# Antibody substitutions at a strand-and-loop surface of a DUF4833 protein

A strand-borne tyrosine, grouped with an isoleucine and a leucine, marks one side of this site on the DUF4833 domain-containing protein from Flavobacterium. The site also includes an accessible strand backbone and a loop of mixed polar and nonpolar residues.

Target sequence: MAQKDCNAYRNGKFKLVDAASKTTYLIERKGKLQTESIVGTSDKLDFIVNWIDDCTYSLTPTPKTQEFLKSDLVVYTKIIGINAKELVLVTYIKDVPNSEIEMKVQIID

Starting antibody Fv: VH: EVKLEESGGGLVQPGGSMKLSCAASGFALVIGYMDWVRQSPEKGLEWVAEITTSSISTAIHYAESVKGRFTVSRDDSKSSVYLQMNSLRAEDTGIYYCSGFFYVYWGQGTLVTVSA VL: QVVLTQSPGIMSASPGEKVTITCSASSSVEVIYWFQQKPGTSPKLWIYSTSKLASGVPARFRGSGSGTSYSLTISRMEAEDAATYYCQQYGKGSATFGGGTKLEIK

Co-folded model of the target and the binder:
Amino acid sequence: MAQKDCNAYRNGKFKLVDAASKTTYLIERKGKLQTESIVGTSDKLDFIVNWIDDCTYSLTPTPKTQEFLKSDLVVYTKIIGINAKELVLVTYIKDVPNSEIEMKVQIID
Amino acid sequence: EVKLEESGGGLVQPGGSMKLSCAASGFALVIGYMDWVRQSPEKGLEWVAEITTSSISTAIHYAESVKGRFTVSRDDSKSSVYLQMNSLRAEDTGIYYCSGFFYVYWGQGTLVTVSA
Amino acid sequence: QVVLTQSPGIMSASPGEKVTITCSASSSVEVIYWFQQKPGTSPKLWIYSTSKLASGVPARFRGSGSGTSYSLTISRMEAEDAATYYCQQYGKGSATFGGGTKLEIK
Repeated sequence: MAQKDCNAYRNGKFKLVDAASKTTYLIERKGKLQTESIVGTSDKLDFIVNWIDDCTYSLTPTPKTQEFLKSDLVVYTKIIGINAKELVLVTYIKDVPNSEIEMKVQIID
Repeated sequence: EVKLEESGGGLVQPGGSMKLSCAASGFALVIGYMDWVRQSPEKGLEWVAEITTSSISTAIHYAESVKGRFTVSRDDSKSSVYLQMNSLRAEDTGIYYCSGFFYVYWGQGTLVTVSA
Repeated sequence: QVVLTQSPGIMSASPGEKVTITCSASSSVEVIYWFQQKPGTSPKLWIYSTSKLASGVPARFRGSGSGTSYSLTISRMEAEDAATYYCQQYGKGSATFGGGTKLEIK
């Protein structure tokens, strides 16, 4: 399996467009912080980023995010594909079988 | 705050049809698993169906007891999931819950009564 | 399909007693989930992935087990713990619940 250059994306700005609802989610990862928001709203959720290996990181909700979500679940993300426009990600909950979801995010900076 | 709310239950005769709705509200970015779970005094909790919501794909699975009679669908413009129930039987009677985000969120339930 | 058998079906415990509820699977499963339900309310996720407490669950609860044998333990029963507890296994495109254990306070 060829190694992906995931290190280039430890920081960056990304978007996820839900094609059906047209909702655009913005994702900014900078240092140990990832902020997720919905375009056109003031809602934002902050997560603490911890890199497990070159291509895998965990997102721990901050206390404020936990209060909003009523949940402290940690989401793991693995970068499984990179091209000029997109990252292909798999998200999952550690030790929860069948929790994997693939998604694509567009690279915007 | 994330909320789920079921609606659409009521009284229906055997062989009839009914459509349940589950409306989601609040901020939910991460994972789009939605499950229908029903409850009756005789069987307790019983999983009915699941739908995975993703920007890439949709996967739907049904319990054997409802395959061919029940259909799950999404209306992404309304952040809603539906359960279409056809050829209803007395044993389908119960409280129907929707649940999401790996069972972290549950609605209040809607009662379906299948009786002659 | 995997059948989950809970034991006992109903039990009582005095405040401060240790409580153990079991869930047996007809074949090996990877993990078990536990739900608490009080009359007139929706089920609540209580323990996930066999041993991890859901948010807000008191530390007196413990989940354990592997293979076909799983348990939920309350180290010291409190009145608020009186409820019905359900185990669940969640697999690829399917899920099954146990029959429930009604726990009452003496």

All structures are predicted, and every outcome is computed from them rather than measured. Numbering is sequential along each chain. Antibody residues are labelled heavy or light, and unlabelled residues belong to the target.

Initially, heavy Phe27 rests against Tyr25, Ile38 and Leu45, while CDR-H2 follows the strand from Glu102 to Lys104. CDR-H3 reaches Leu69, Leu73, Ile93 and Ser99, and the light chain covers the loop from Asp95 to Pro97. Each design derives from the best so far, termed the incumbent.

## 1. Heavy G32M, F102R and Y105Q

This design underperforms the starting antibody in silico by a wide margin. No reliable pose emerges. It removes the heavy Phe102 ring from Ile93 and Ser99 and the heavy Tyr105 ring from Leu69, while adding bulk near Ile101. Lost packing or crowding could be responsible.

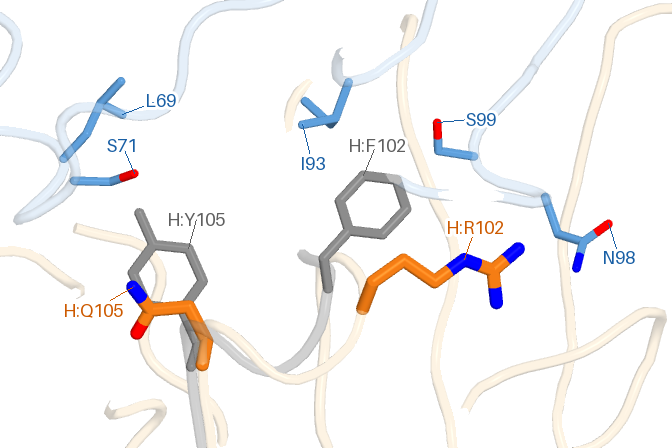
Heavy F102R and Y105Q are laid onto the earlier pose near Leu69, Ile93 and Ser99, with old side chains gray, new ones orange and target residues blue. Here and below, any dashes link polar atoms that lie close in one sampled model; the description keeps to bonds found in a majority of the models.

## 2. Heavy S55G and light Y90F

The pair performs about level with the incumbent in silico and is not kept. Light Phe90 packs against Val96, whereas the tyrosine only grazed Pro97 and Asn98. Heavy position 55 stays marginal, and the hydrogen bond to the Glu102 backbone passes from heavy Ser54 to heavy Ile56, suggesting a roughly even exchange.

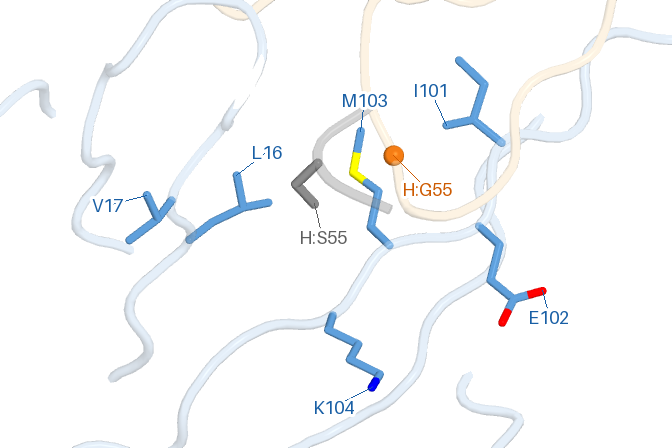
Heavy S55G is shown with Leu16, Val17, Glu102 and Met103.

## 3. Heavy F27V with light E30I and Y33R

These substitutions underperform in silico, and the complex cannot be placed with confidence. Valine probably covers less of Tyr25, Ile38 and Leu45 than heavy Phe27 does, although the light-chain changes beside Pro97 and Val96 may also contribute.

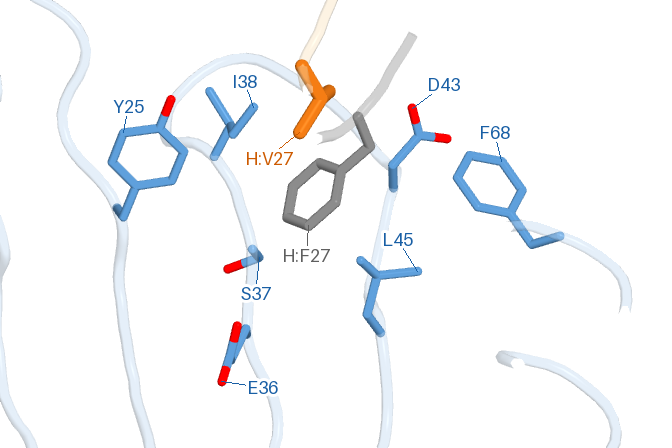
Heavy F27V is shown with Tyr25, Ile38 and Leu45.

## 4. Heavy F27V and light Y48V

Together, the valines greatly underperform in silico, leaving no dependable pose. Light Tyr48, a framework residue, ordinarily lies against Leu73 and Val96. Shrinking both it and heavy Phe27 plausibly strips packing from separate hydrophobic patches.

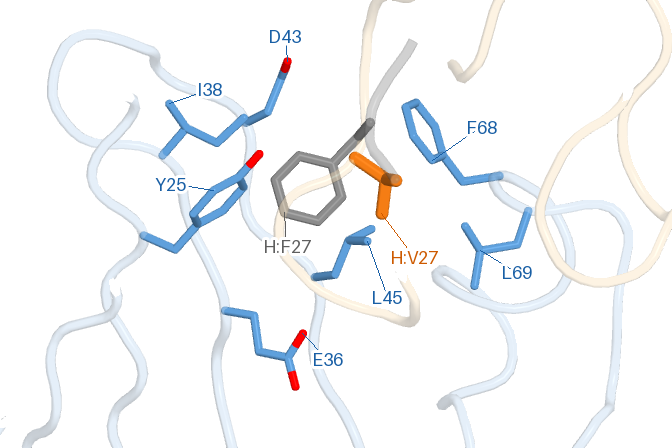
Heavy F27V appears beside Tyr25, Ile38, Phe68 and Leu69.

## 5. Heavy S55N and F102L

This design outperforms the starting antibody in silico and becomes the incumbent. Heavy Asn55 hydrogen-bonds to the Lys104 backbone, which the shorter serine scarcely reached. Heavy Leu102 gives up most of the phenylalanine's packing on Ile93 and Ser99, but heavy Tyr33 now packs against Ser99 and bonds to its backbone. The new polar contacts may outweigh that loss, though neither substitution is tested alone.

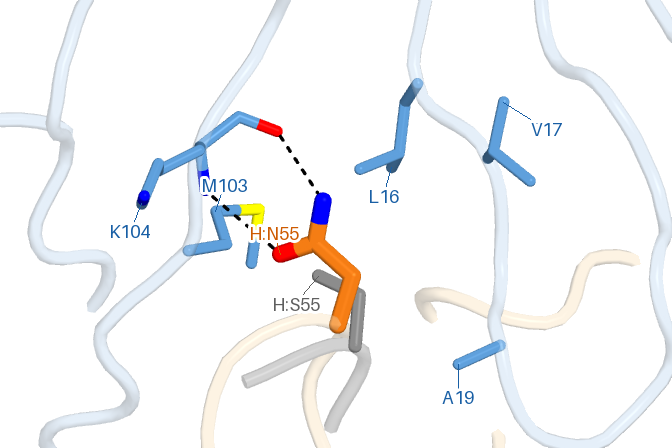
Heavy S55N is shown with Leu16, Val17 and Lys104.

## 6. Heavy G32V and N55I

In silico, the pair underperforms severely and yields no credible pose. Isoleucine lacks the amide available to heavy Asn55 for bonding to the Lys104 backbone. A branched valine may also fit poorly where heavy Gly32 skims Ile101.

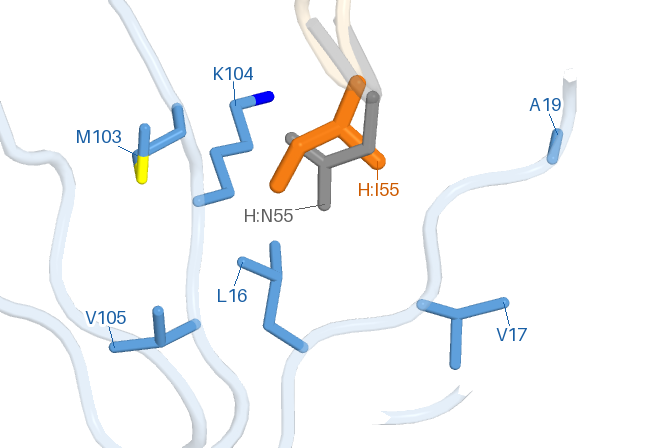
Heavy N55I appears beside Val17, Met103 and Lys104.

## 7. Heavy S54W and Y105F

The design underperforms in silico by a large margin, and its placement is uncertain. In the incumbent, heavy Ser54 and heavy Tyr105 hydrogen-bond to the backbones of Glu102 and Leu69, respectively. Both hydroxyls disappear, and tryptophan probably crowds the strand near Met103.

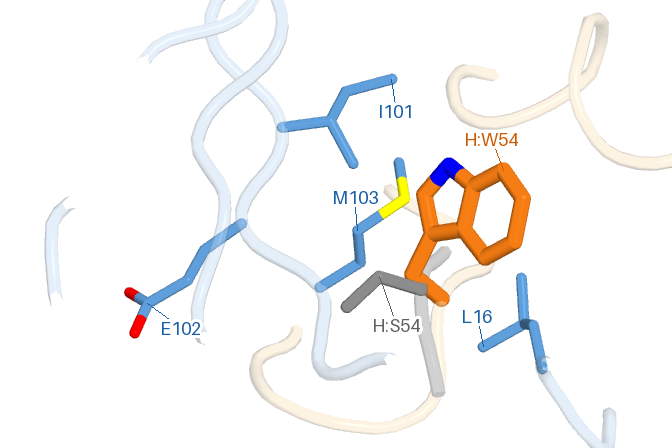
Heavy S54W is shown with Ile101, Glu102 and Met103.

## 8. Heavy I56K and light E30Y

These substitutions greatly underperform in silico, with no trustworthy pose to inspect. Heavy Ile56 normally lies across Glu102, Met103 and Lys104, so lysine may sacrifice compact packing while bringing like charges together. The replacement of light Glu30 beside Pro97 could also matter.

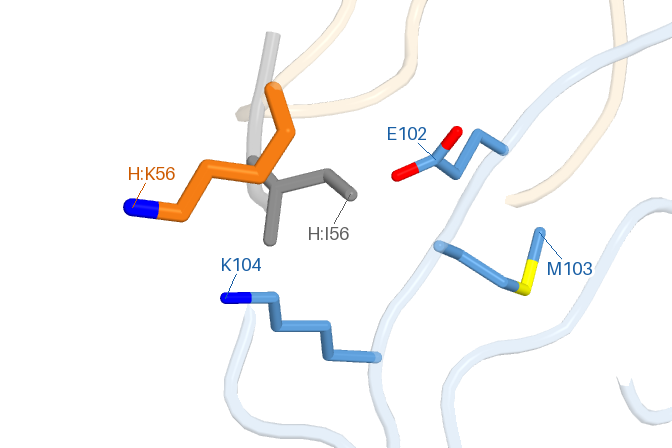
Heavy I56K appears beside Glu102, Met103 and Lys104.

## 9. Heavy N55D and L102F

This combination underperforms the incumbent in silico. Heavy Asp55 touches Met103 but loses the Lys104 backbone bond, perhaps because a carboxylate cannot donate a hydrogen bond. Heavy Phe102 recovers packing against Ile93 and Ser99, while light Tyr48 loses its packing against Val96.

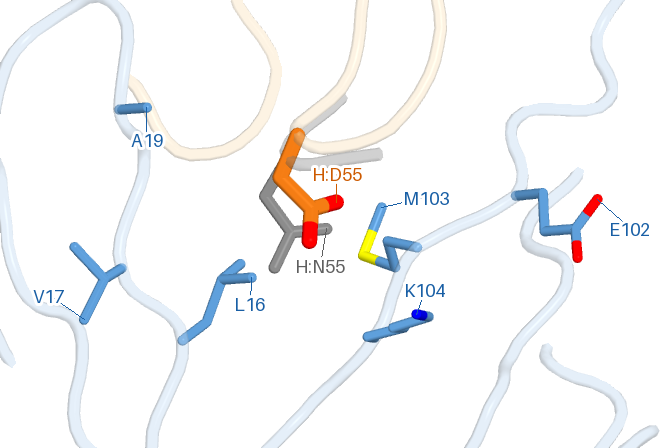
Heavy N55D is shown with Val17, Met103 and Lys104.

## 10. Heavy I56R and light G91H

The pair underperforms heavily in silico, and no pose is well supported. As in design 8, a long cation replaces heavy Ile56 beside Lys104, consistent with a preference for nonpolar packing there. However, histidine also adds bulk where light Gly91 brushes Asn98.

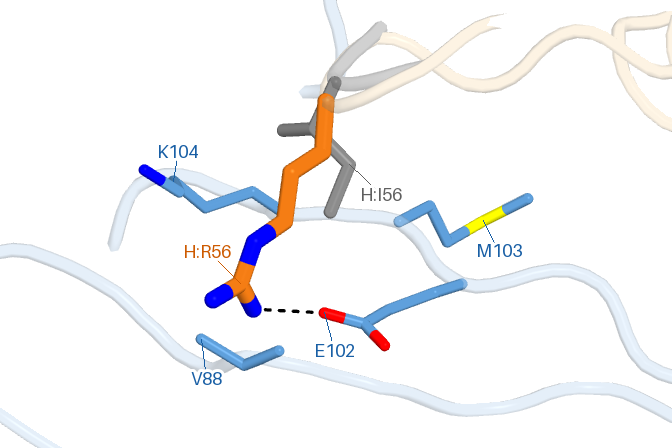
Heavy I56R appears beside Val88, Glu102 and Lys104.

## 11. Heavy A28F and light S49I

This design outperforms the incumbent in silico, and both substitutions carry forward. Heavy Phe28 packs against Leu16, Tyr25 and Met103, where alanine offered a backbone hydrogen bond to Tyr25. Light Ile49 trades a bond to the Asp95 backbone for contact with Val96, and light Lys52 loses its Asp95 salt bridge. Added hydrophobic burial, including heavy Leu29 against Val75, may compensate.

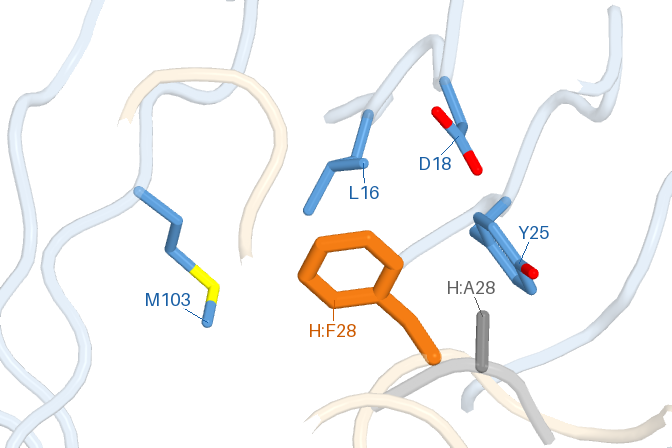
Heavy A28F is shown with Leu16, Tyr25 and Met103.

## 12. Heavy Y33F and light G91E

In silico, these substitutions underperform. Heavy Phe33 still packs against Ser99 and Ile101 but lacks the hydroxyl for bonding to the Ser99 backbone, and heavy Leu29 leaves Val75. Light Glu91 only grazes Asn98, adding a charge with no evident partner. Either substitution could account for the decline.

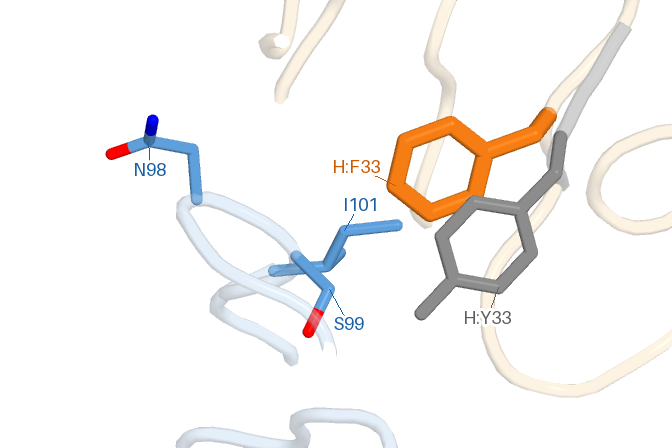
Heavy Y33F appears beside Asn98, Ser99 and Ile101.

## 13. Heavy Y33F and T52I with light I49S

The design outperforms the incumbent in silico and replaces it. Restored light Ser49 bonds to the Asp95 backbone, and the salt bridge from light Lys52 returns. Light Tyr90 gains packing against Asn98, as does heavy Leu102 against Ser99.

Meanwhile, heavy Phe33 forfeits the Ser99 hydrogen bond, heavy Ile52 loses the threonine's contact with Ile101, and heavy Phe28 loses its packing. Better engagement of the loop may help, but these mixed contacts do not fully explain the gain.

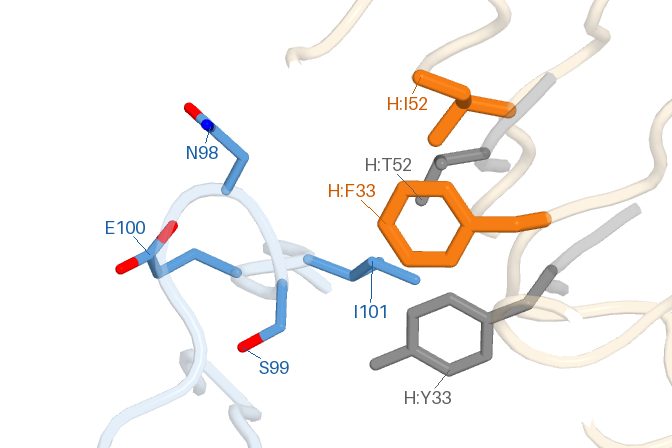
Heavy Y33F and T52I are shown with Ser99, Glu100 and Ile101.

## 14. Heavy N55S and L102F

Reverting both positions underperforms in silico. Heavy Asn55 bonds to the backbones of Val17 and Lys104 in the incumbent, whereas serine keeps only the Lys104 bond. Heavy Phe102 contacts Ile93 and Val96 instead of Ser99. An amide bridging the strands may be advantageous, but leucine at heavy position 102 could equally explain the difference.

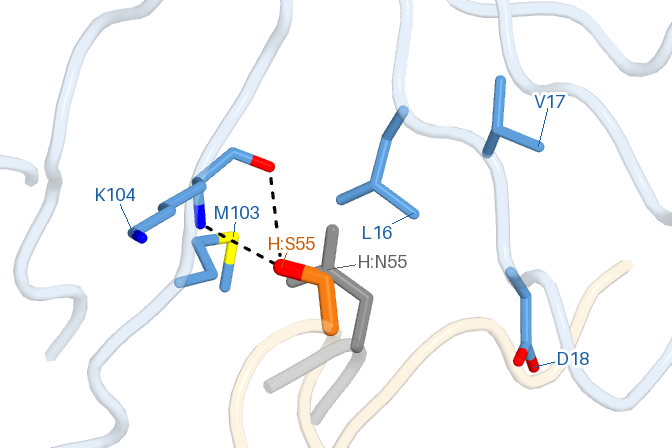
Heavy N55S appears beside Leu16, Val17 and Lys104.

## 15. Heavy F27L and light Y48R

This pair underperforms in silico, and the pose shifts. Heavy Leu27 makes no persistent contact with the surface around Ile38, Leu45 and Phe68 that phenylalanine covers. Light Arg48 keeps Leu73 and forms a salt bridge with Asp72, but gives up Val96. The new ion pair apparently cannot offset the lost aromatic packing.

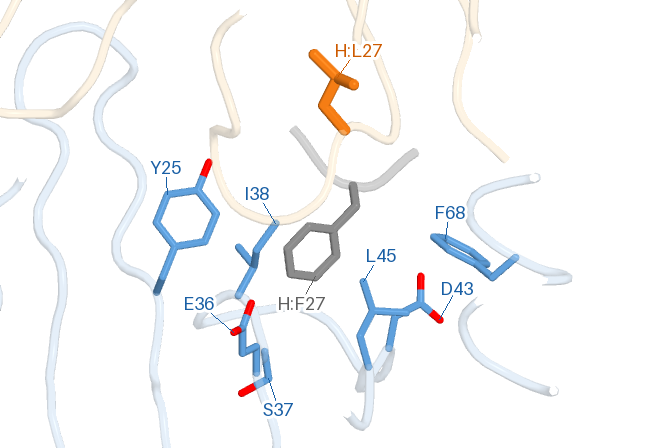
Heavy F27L is shown with Ile38, Leu45 and Phe68.

## 16. Heavy F28Y and light Y33L

These substitutions underperform the incumbent in silico. Where heavy Phe28 bonds through its backbone to Tyr25, heavy Tyr28 hydrogen-bonds to Glu36 and packs against Leu45, Phe47 and Leu69. Heavy Phe27 loses Phe68, suggesting that the neighbouring rings compete. Light Leu33 also loses the tyrosine's faint contact with Val96.

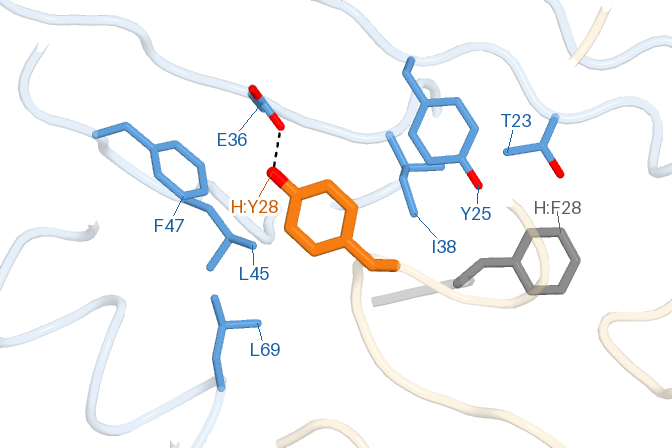
Heavy F28Y appears beside Tyr25, Glu36, Leu45 and Phe47.

## The resulting antibody and the target's preferences

Design 13 is best overall and far outperforms the start in silico, with a confidently predicted interface. It carries heavy A28F, Y33F, T52I, S55N and F102L with the original light chain.

Final sequence: VH: EVKLEESGGGLVQPGGSMKLSCAASGFFLVIGFMDWVRQSPEKGLEWVAEIITSNISTAIHYAESVKGRFTVSRDDSKSSVYLQMNSLRAEDTGIYYCSGFLYVYWGQGTLVTVSA VL: QVVLTQSPGIMSASPGEKVTITCSASSSVEVIYWFQQKPGTSPKLWIYSTSKLASGVPARFRGSGSGTSYSLTISRMEAEDAATYYCQQYGKGSATFGGGTKLEIK

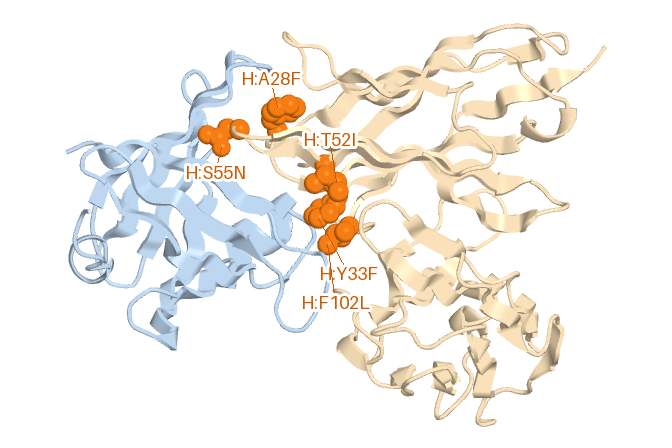
The final complex shows the target in pale blue and the antibody in pale orange, with side chains that differ from the start as orange spheres.

Because every design combines substitutions, preferences at single positions remain inferences. The predictions favor aromatic rings on the hydrophobic patches: heavy Phe27 over Ile38, Leu45 and Phe68, light Tyr48 over Leu73 and Val96, and heavy Tyr105 at Leu69. Along the Glu102–Lys104 strand, they favor small hydrogen-bonding side chains, heavy Ser54 and heavy Asn55, followed by nonpolar heavy Ile56. At the loop, the best model pairs light Ser49 and light Lys52 with Asp95 and sets heavy Phe33 and heavy Leu102 against Ser99.

The predictions disfavor designs that shrink heavy Phe27, enlarge heavy Gly32 or heavy Ser54, remove the heavy Asn55 amide, or put a cation at heavy position 56. A new salt bridge or extra packing appears to offer little when it displaces established aromatic contacts.